# Mutating a nanobody against an ArsR family regulator

The starting design was a nanobody (VHH) that set all three of its CDR loops against an ArsR family transcriptional regulator from Rhodobacterales.

Target sequence: MKENAAQAAAFLKVLAHEGRLMILCHLGAGERSVGELEALLDMRQAAVSQMLARLREEGFVKTRRDGKTIYYALNDGKAAHVIELLYSLFCEPDH

Starting nanobody: QVQLQESGGGLVQAGGSLRLSCAVSGIRSYFGNIYWYRQAPGKQRELVAIIRSNDVTEYADSAKGRFTISRDNTKNTVYLQMDNLKPEDTAVYYCNAEWFLRDYWGQGTQVTVSS

All structures were computed, and all effects on binding were predicted from those models rather than measured. Residues are numbered sequentially along each chain, without an antibody numbering scheme.

CDR3 made the broadest contact. Its F100 lay against the target's helical residues C25, G28, A80, I83 and E84, with a main-chain hydrogen bond to G28. Beside it, W99 rested on target A29 and Y87, L101 covered target L74, D76 and A80, and R102 hydrogen-bonded to target H81.

In CDR1, I27 leaned on target E92, F31 met target A29 and Y87, and N33 paired its backbone with that of target A29. In CDR2, S53 hydrogen-bonded to target R32, while R52 sat near the like charge of target R64. Each trial mutated the best design so far, the incumbent, and was compared with it.

## Trial 1: S29H

S29H likely made the nanobody neither a tighter nor a looser binder than the incumbent, and it was not kept. This CDR1 serine had only grazed target Y87 and E92, and histidine merely brushed Y87. Binder N54 picked up a contact with target E36, to no evident benefit.

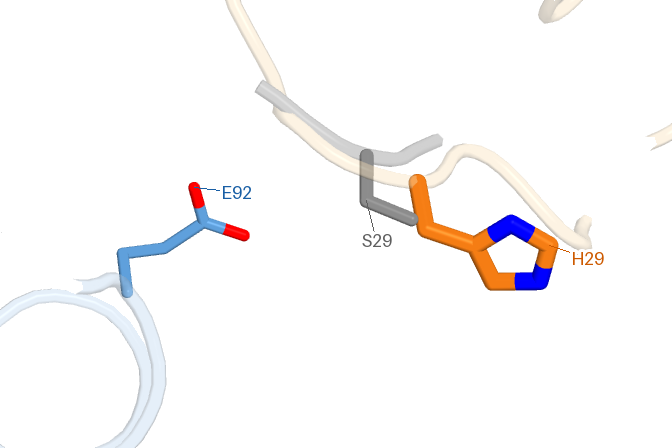
S29H beside target E92, with the old side chain in gray, the new one in orange and the target in blue. Here and below, any dashes link polar atoms that lie close in one sampled model; the discussion ignores those that don't recur across predictions.

## Trial 2: F100L

For F100L, the model expected binding to fall, so phenylalanine stayed. Its ring had stretched from target C25 and G28 across to A80, I83 and E84. Leucine could not be placed reliably, but a smaller, branched side chain would plausibly cover that helical surface less well than a flat ring.

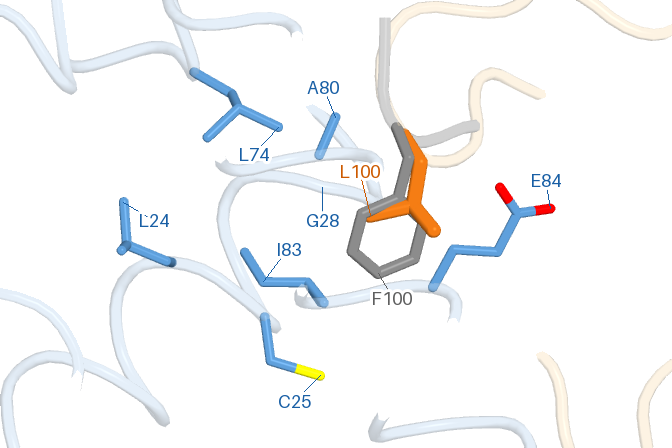
F100L with target L24, C25, G28, L74, A80, I83 and E84.

## Trial 3: L101F

L101F was predicted to be detrimental to binding and was dropped. The CDR3 leucine had fitted against target L74, D76 and A80, whereas the position of phenylalanine was uncertain. A rigid, bulky ring may have been awkward so close to the aspartate.

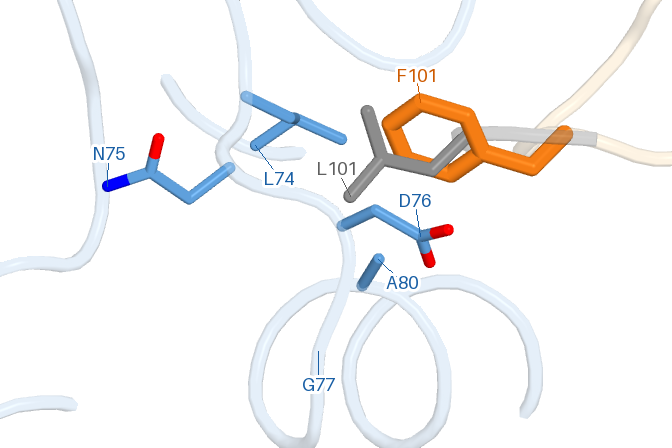
L101F with target L74, N75, D76, G77 and A80.

## Trial 4: F100P

For F100P, computed binding was lower, and the incumbent stood. The model gave no dependable placement for proline. It lacks both the aromatic ring that had covered the target's helices and a backbone NH, so it may have cost packing as well as the main-chain hydrogen bond to target G28.

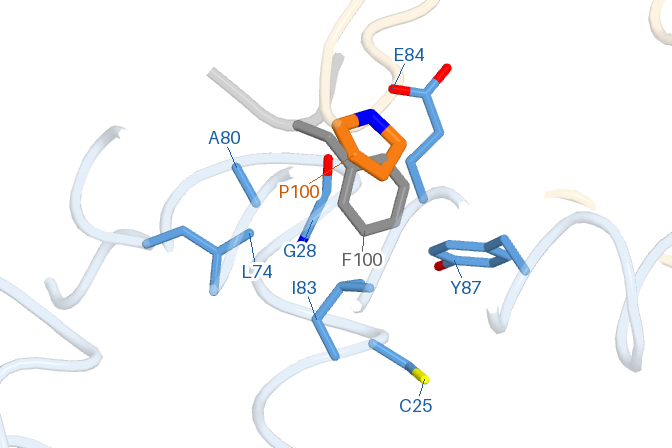
F100P with target C25, G28, L74, A80, I83, E84 and Y87.

## Trial 5: E98V

Predicted binding held with E98V, which was not carried forward. This CDR3 glutamate had only skimmed target G28, A29 and G30. Valine's position was unresolved, but the indifference to losing a charge suggested that the glutamate contributed little.

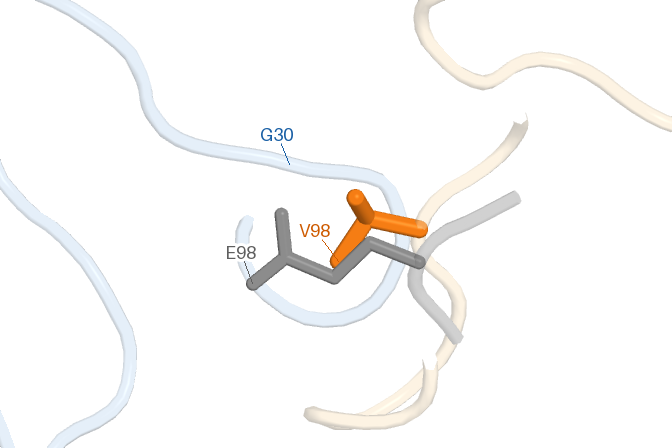
E98V beside target G30.

## Trial 6: R102Q

R102Q left the nanobody neither tighter nor looser in the prediction, and arginine was retained in CDR3. It had hydrogen-bonded to target H81. Either that bond was worth little or glutamine made up for it; without a trustworthy placement, the two could not be told apart.

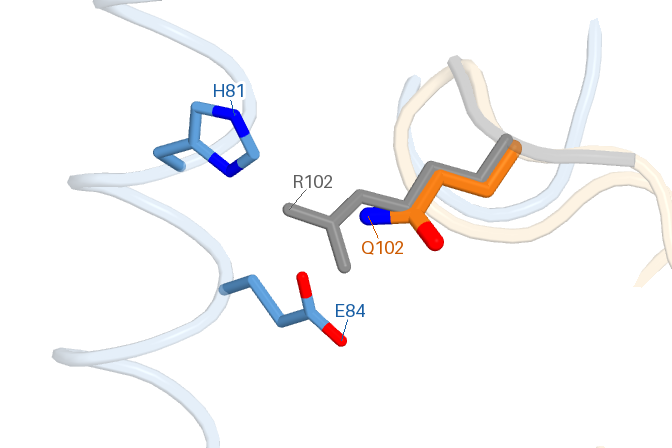
R102Q with target H81 and E84.

## Trial 7: G26L

For G26L, the model expected binding to rise, and this design became the incumbent. Neither glycine nor leucine made a persistent target contact from this position at the start of CDR1, so local contacts did not explain the gain. Elsewhere, binder Q1 acquired a backbone hydrogen bond to target E84. Replacing a flexible glycine may have altered how the loop and the nearby N-terminus settled.

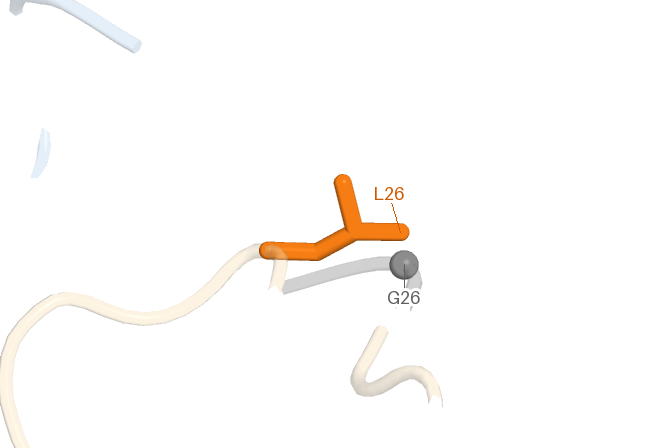
G26L, with no target residue near enough to be drawn.

## Trial 8: F100M

F100M was computed to be detrimental to binding and was set aside. Methionine preserved the main-chain bond to target G28 and still lay against G28, A80, I83 and E84, but lost the packing against C25. Binder Y30 gained a contact with target A29, while binder R28 lost a backbone hydrogen bond to target E92. A flexible chain seemed an incomplete substitute for the ring, even with the G28 bond intact.

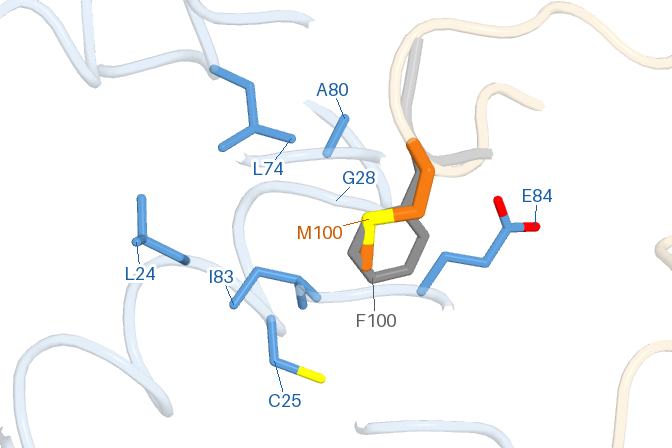
F100M with target L24, C25, G28, L74, A80, I83 and E84.

## Trial 9: F100W

For F100W, predicted binding was far lower, and phenylalanine again remained. Tryptophan found no well-defined position on the patch around target C25, G28 and I83. Its larger ring system probably did not fit, which suggested that size and shape mattered here beyond aromatic character alone.

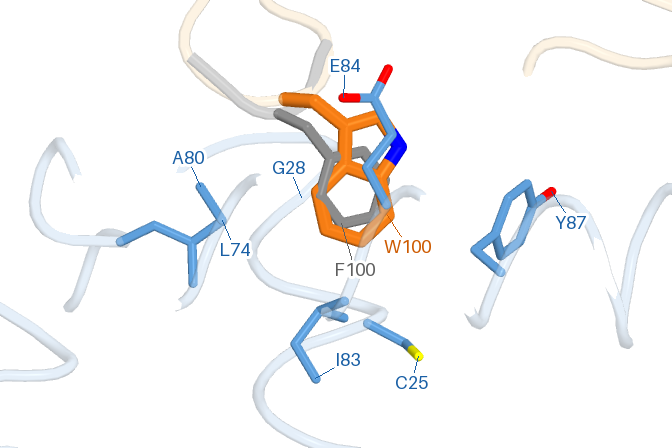
F100W with target C25, G28, L74, A80, I83, E84 and Y87.

## Trial 10: I27W, S29E, E98G and R102K

With I27W, S29E, E98G and R102K together, modelled binding worsened, and none was kept. In the incumbent's CDR1, I27 had rested on target Y87 and S29 had grazed it. In CDR3, E98 had brushed target G28, and R102 had by now formed a salt bridge with target E84.

None of the replacements could be located with confidence. Extra bulk in CDR1, a new acid near target E92, a more flexible CDR3 or a changed salt bridge could each have contributed, and the trial did not separate them.

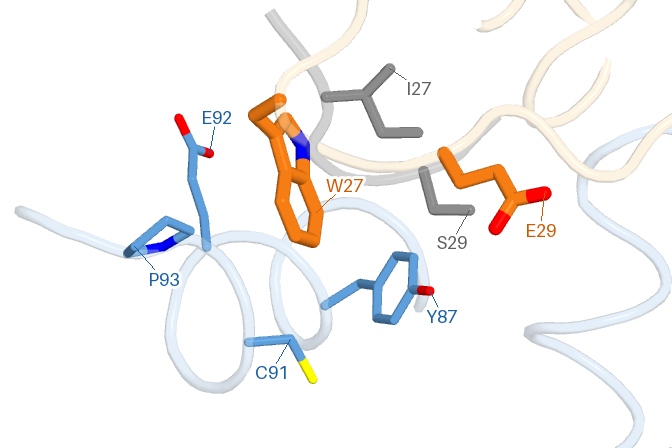
I27W and S29E with target Y87, C91, E92 and P93.

## Trial 11: I27K, Y30M, N33L and L101K

I27K, Y30M, N33L and L101K together likely made the nanobody a tighter binder, and all four entered the incumbent. In CDR1, K27 only grazed target Y87, where isoleucine had packed. M30 reached target H26 and Y87, whereas tyrosine had made no lasting contact. L33 turned a glancing contact with target A29 into a main-chain hydrogen bond and also lay against target E31.

In CDR3, K101 kept leucine's contacts with target L74 and A80, hydrogen-bonded to the L74 backbone, and both packed and formed a salt bridge with D76. Lysine's hydrocarbon stem and charged tip suit such a mixed surface, although the like charge of target K62 was close.

The whole pose also shifted. Binder R52 gained a salt bridge with target E31 and packing against Y71, while approaching R64. Binder Q1 and R28 lost their backbone hydrogen bonds to target E84 and E92, and binder F31 came off target A29. No single mutation could be given the credit.

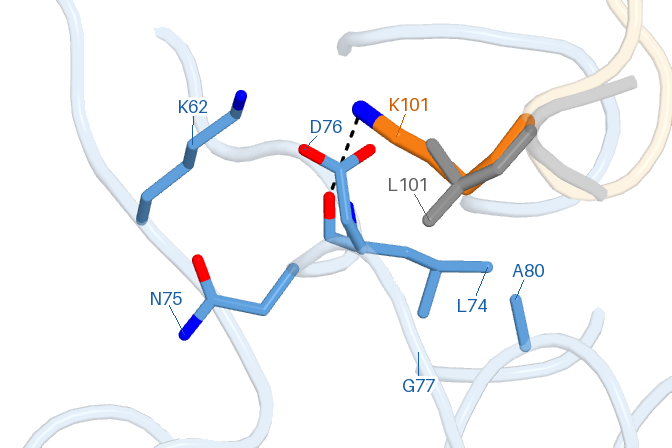
L101K with target K62, L74, N75, D76, G77 and A80.

## Trial 12: F31N

For F31N, the model expected binding to rise, and the mutation was carried forward. In the shifted pose, this CDR1 phenylalanine had hardly touched target R32. Asparagine made a backbone hydrogen bond to that arginine, as binder M30 now did too, and binder S53 settled against target L40. Removing an underused ring may have let the loop's main chain approach the target.

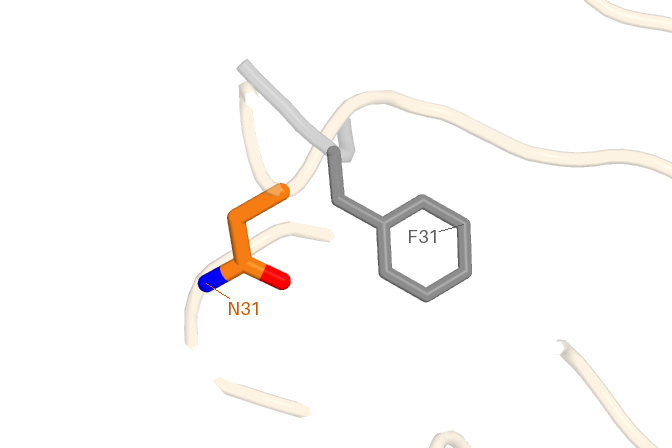
F31N, with no target residue near enough to be drawn.

## Trial 13: N31R

N31R was predicted to be beneficial, and arginine took over the position in the incumbent. It kept the backbone hydrogen bond to target R32 and added packing against target L40, presumably because its long side chain reached farther than asparagine's. Binder K27 also gained a hydrogen bond to the backbone of target C91 and binder F100 regained target A80, while binder M30 left target Y87.

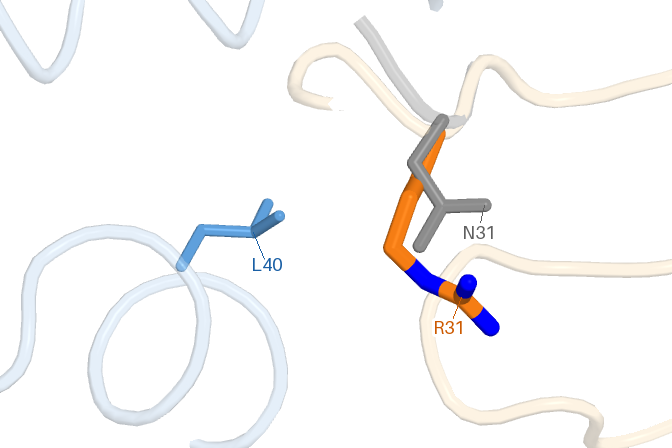
N31R beside target L40.

## Trial 14: V56I

For V56I, computed binding was steady, and valine stayed. Neither residue made consistent contact with the target from this CDR2 position, so the extra carbon apparently had nothing to engage.

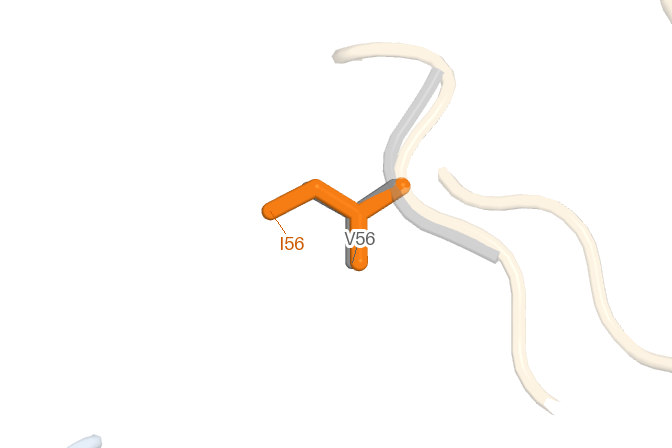
V56I, with no target residue near enough to be drawn.

## Trial 15: K27I

Predicted binding worsened with K27I, a return to the starting residue, so lysine was kept. Isoleucine lay against target Y87 and E92 but could not supply lysine's hydrogen bond to the C91 backbone. Binder M30 traded its bond to target R32 for contact with Y87, binder S53 gained a hydrogen bond to that same arginine, and binder F100 lost target A80.

This reversal isolated one mutation from trial 11, though in a later background. Near the end of the target's helix, a long, positively charged donor seemed more useful than hydrophobic packing.

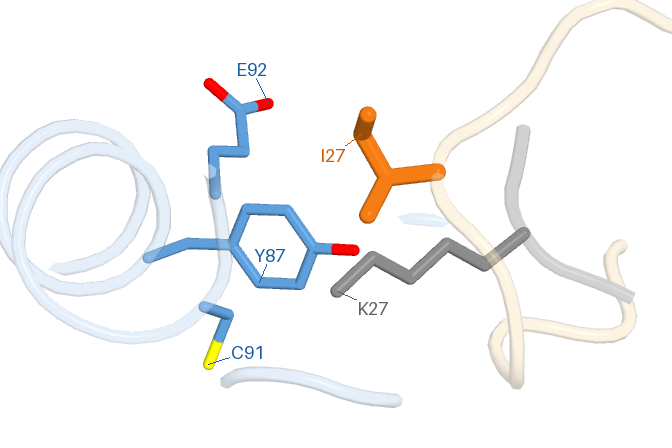
K27I with target Y87, C91 and E92.

## Trial 16: L33I

L33I likely made the nanobody a looser binder and was not adopted. Isoleucine kept leucine's main-chain bond to target A29 and its packing against G30, and even added E31, so the local contacts did not explain the loss. Farther off, binder S53 gained a hydrogen bond to target R32, while binder R102 lost its salt bridge with target E84. Branching next to the backbone may have disturbed how the loops sat.

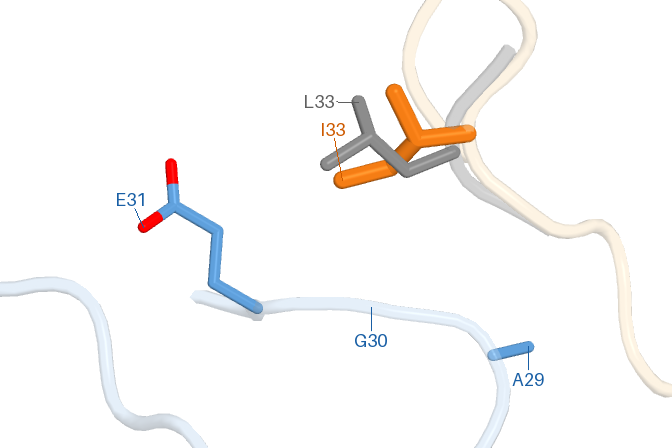
L33I with target A29, G30 and E31.

## The final design

The best design overall came from trial 13. It carried G26L, I27K, Y30M, F31R, N33L and L101K, and its predicted binding was far better than that of the start, with moderate confidence in the modelled interface.

Final nanobody: QVQLQESGGGLVQAGGSLRLSCAVSLKRSMRGLIYWYRQAPGKQRELVAIIRSNDVTEYADSAKGRFTISRDNTKNTVYLQMDNLKPEDTAVYYCNAEWFKRDYWGQGTQVTVSS

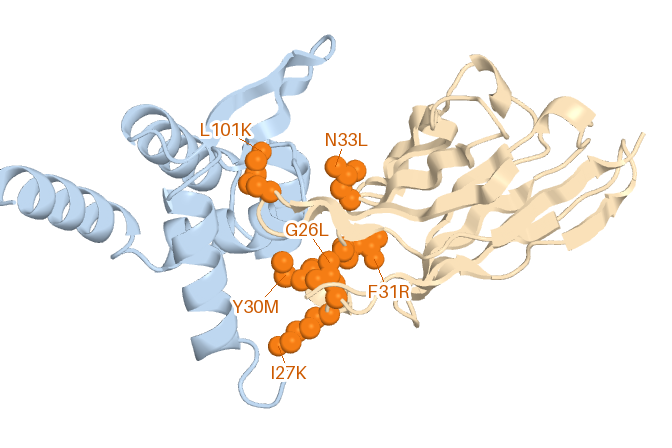
The final complex, with the target in pale blue, the binder in pale orange and the side chains that differ from the start as orange spheres.

## What this target wants from a binder

The predictions favored a CDR3 anchored by phenylalanine at position 100, bonded through its backbone to target G28 and lying across L74, A80, I83, E84 and Y87. Binder W99 extended that packing to target A29. Next to this core, long basic side chains matched the target's acids: binder K101 paired with D76 and binder R102 with E84. However, K101 arrived only as part of a group, and glutamine was tolerated at position 102 in the starting design.

In CDR1, the models favored lysine at 27 to reach the backbone of target C91, arginine at 31 to engage target R32 and L40, and leucine over isoleucine at 33 beside target A29 and G30. Binder M30 joined them against target H26 and R32, and leucine at 26 appeared to help indirectly. In CDR2, R52 met target E31 and Y71, while S53 and N54 met target E36, although these positions were never varied.

The predictions argued against replacing binder F100 with leucine, methionine, proline or especially tryptophan. They also disfavored phenylalanine at 101 and, in the shifted pose, phenylalanine at 31 and isoleucine at 27. Single mutations at binder positions 29, 56 and 98, which touched the target lightly or not at all, brought no predicted gain.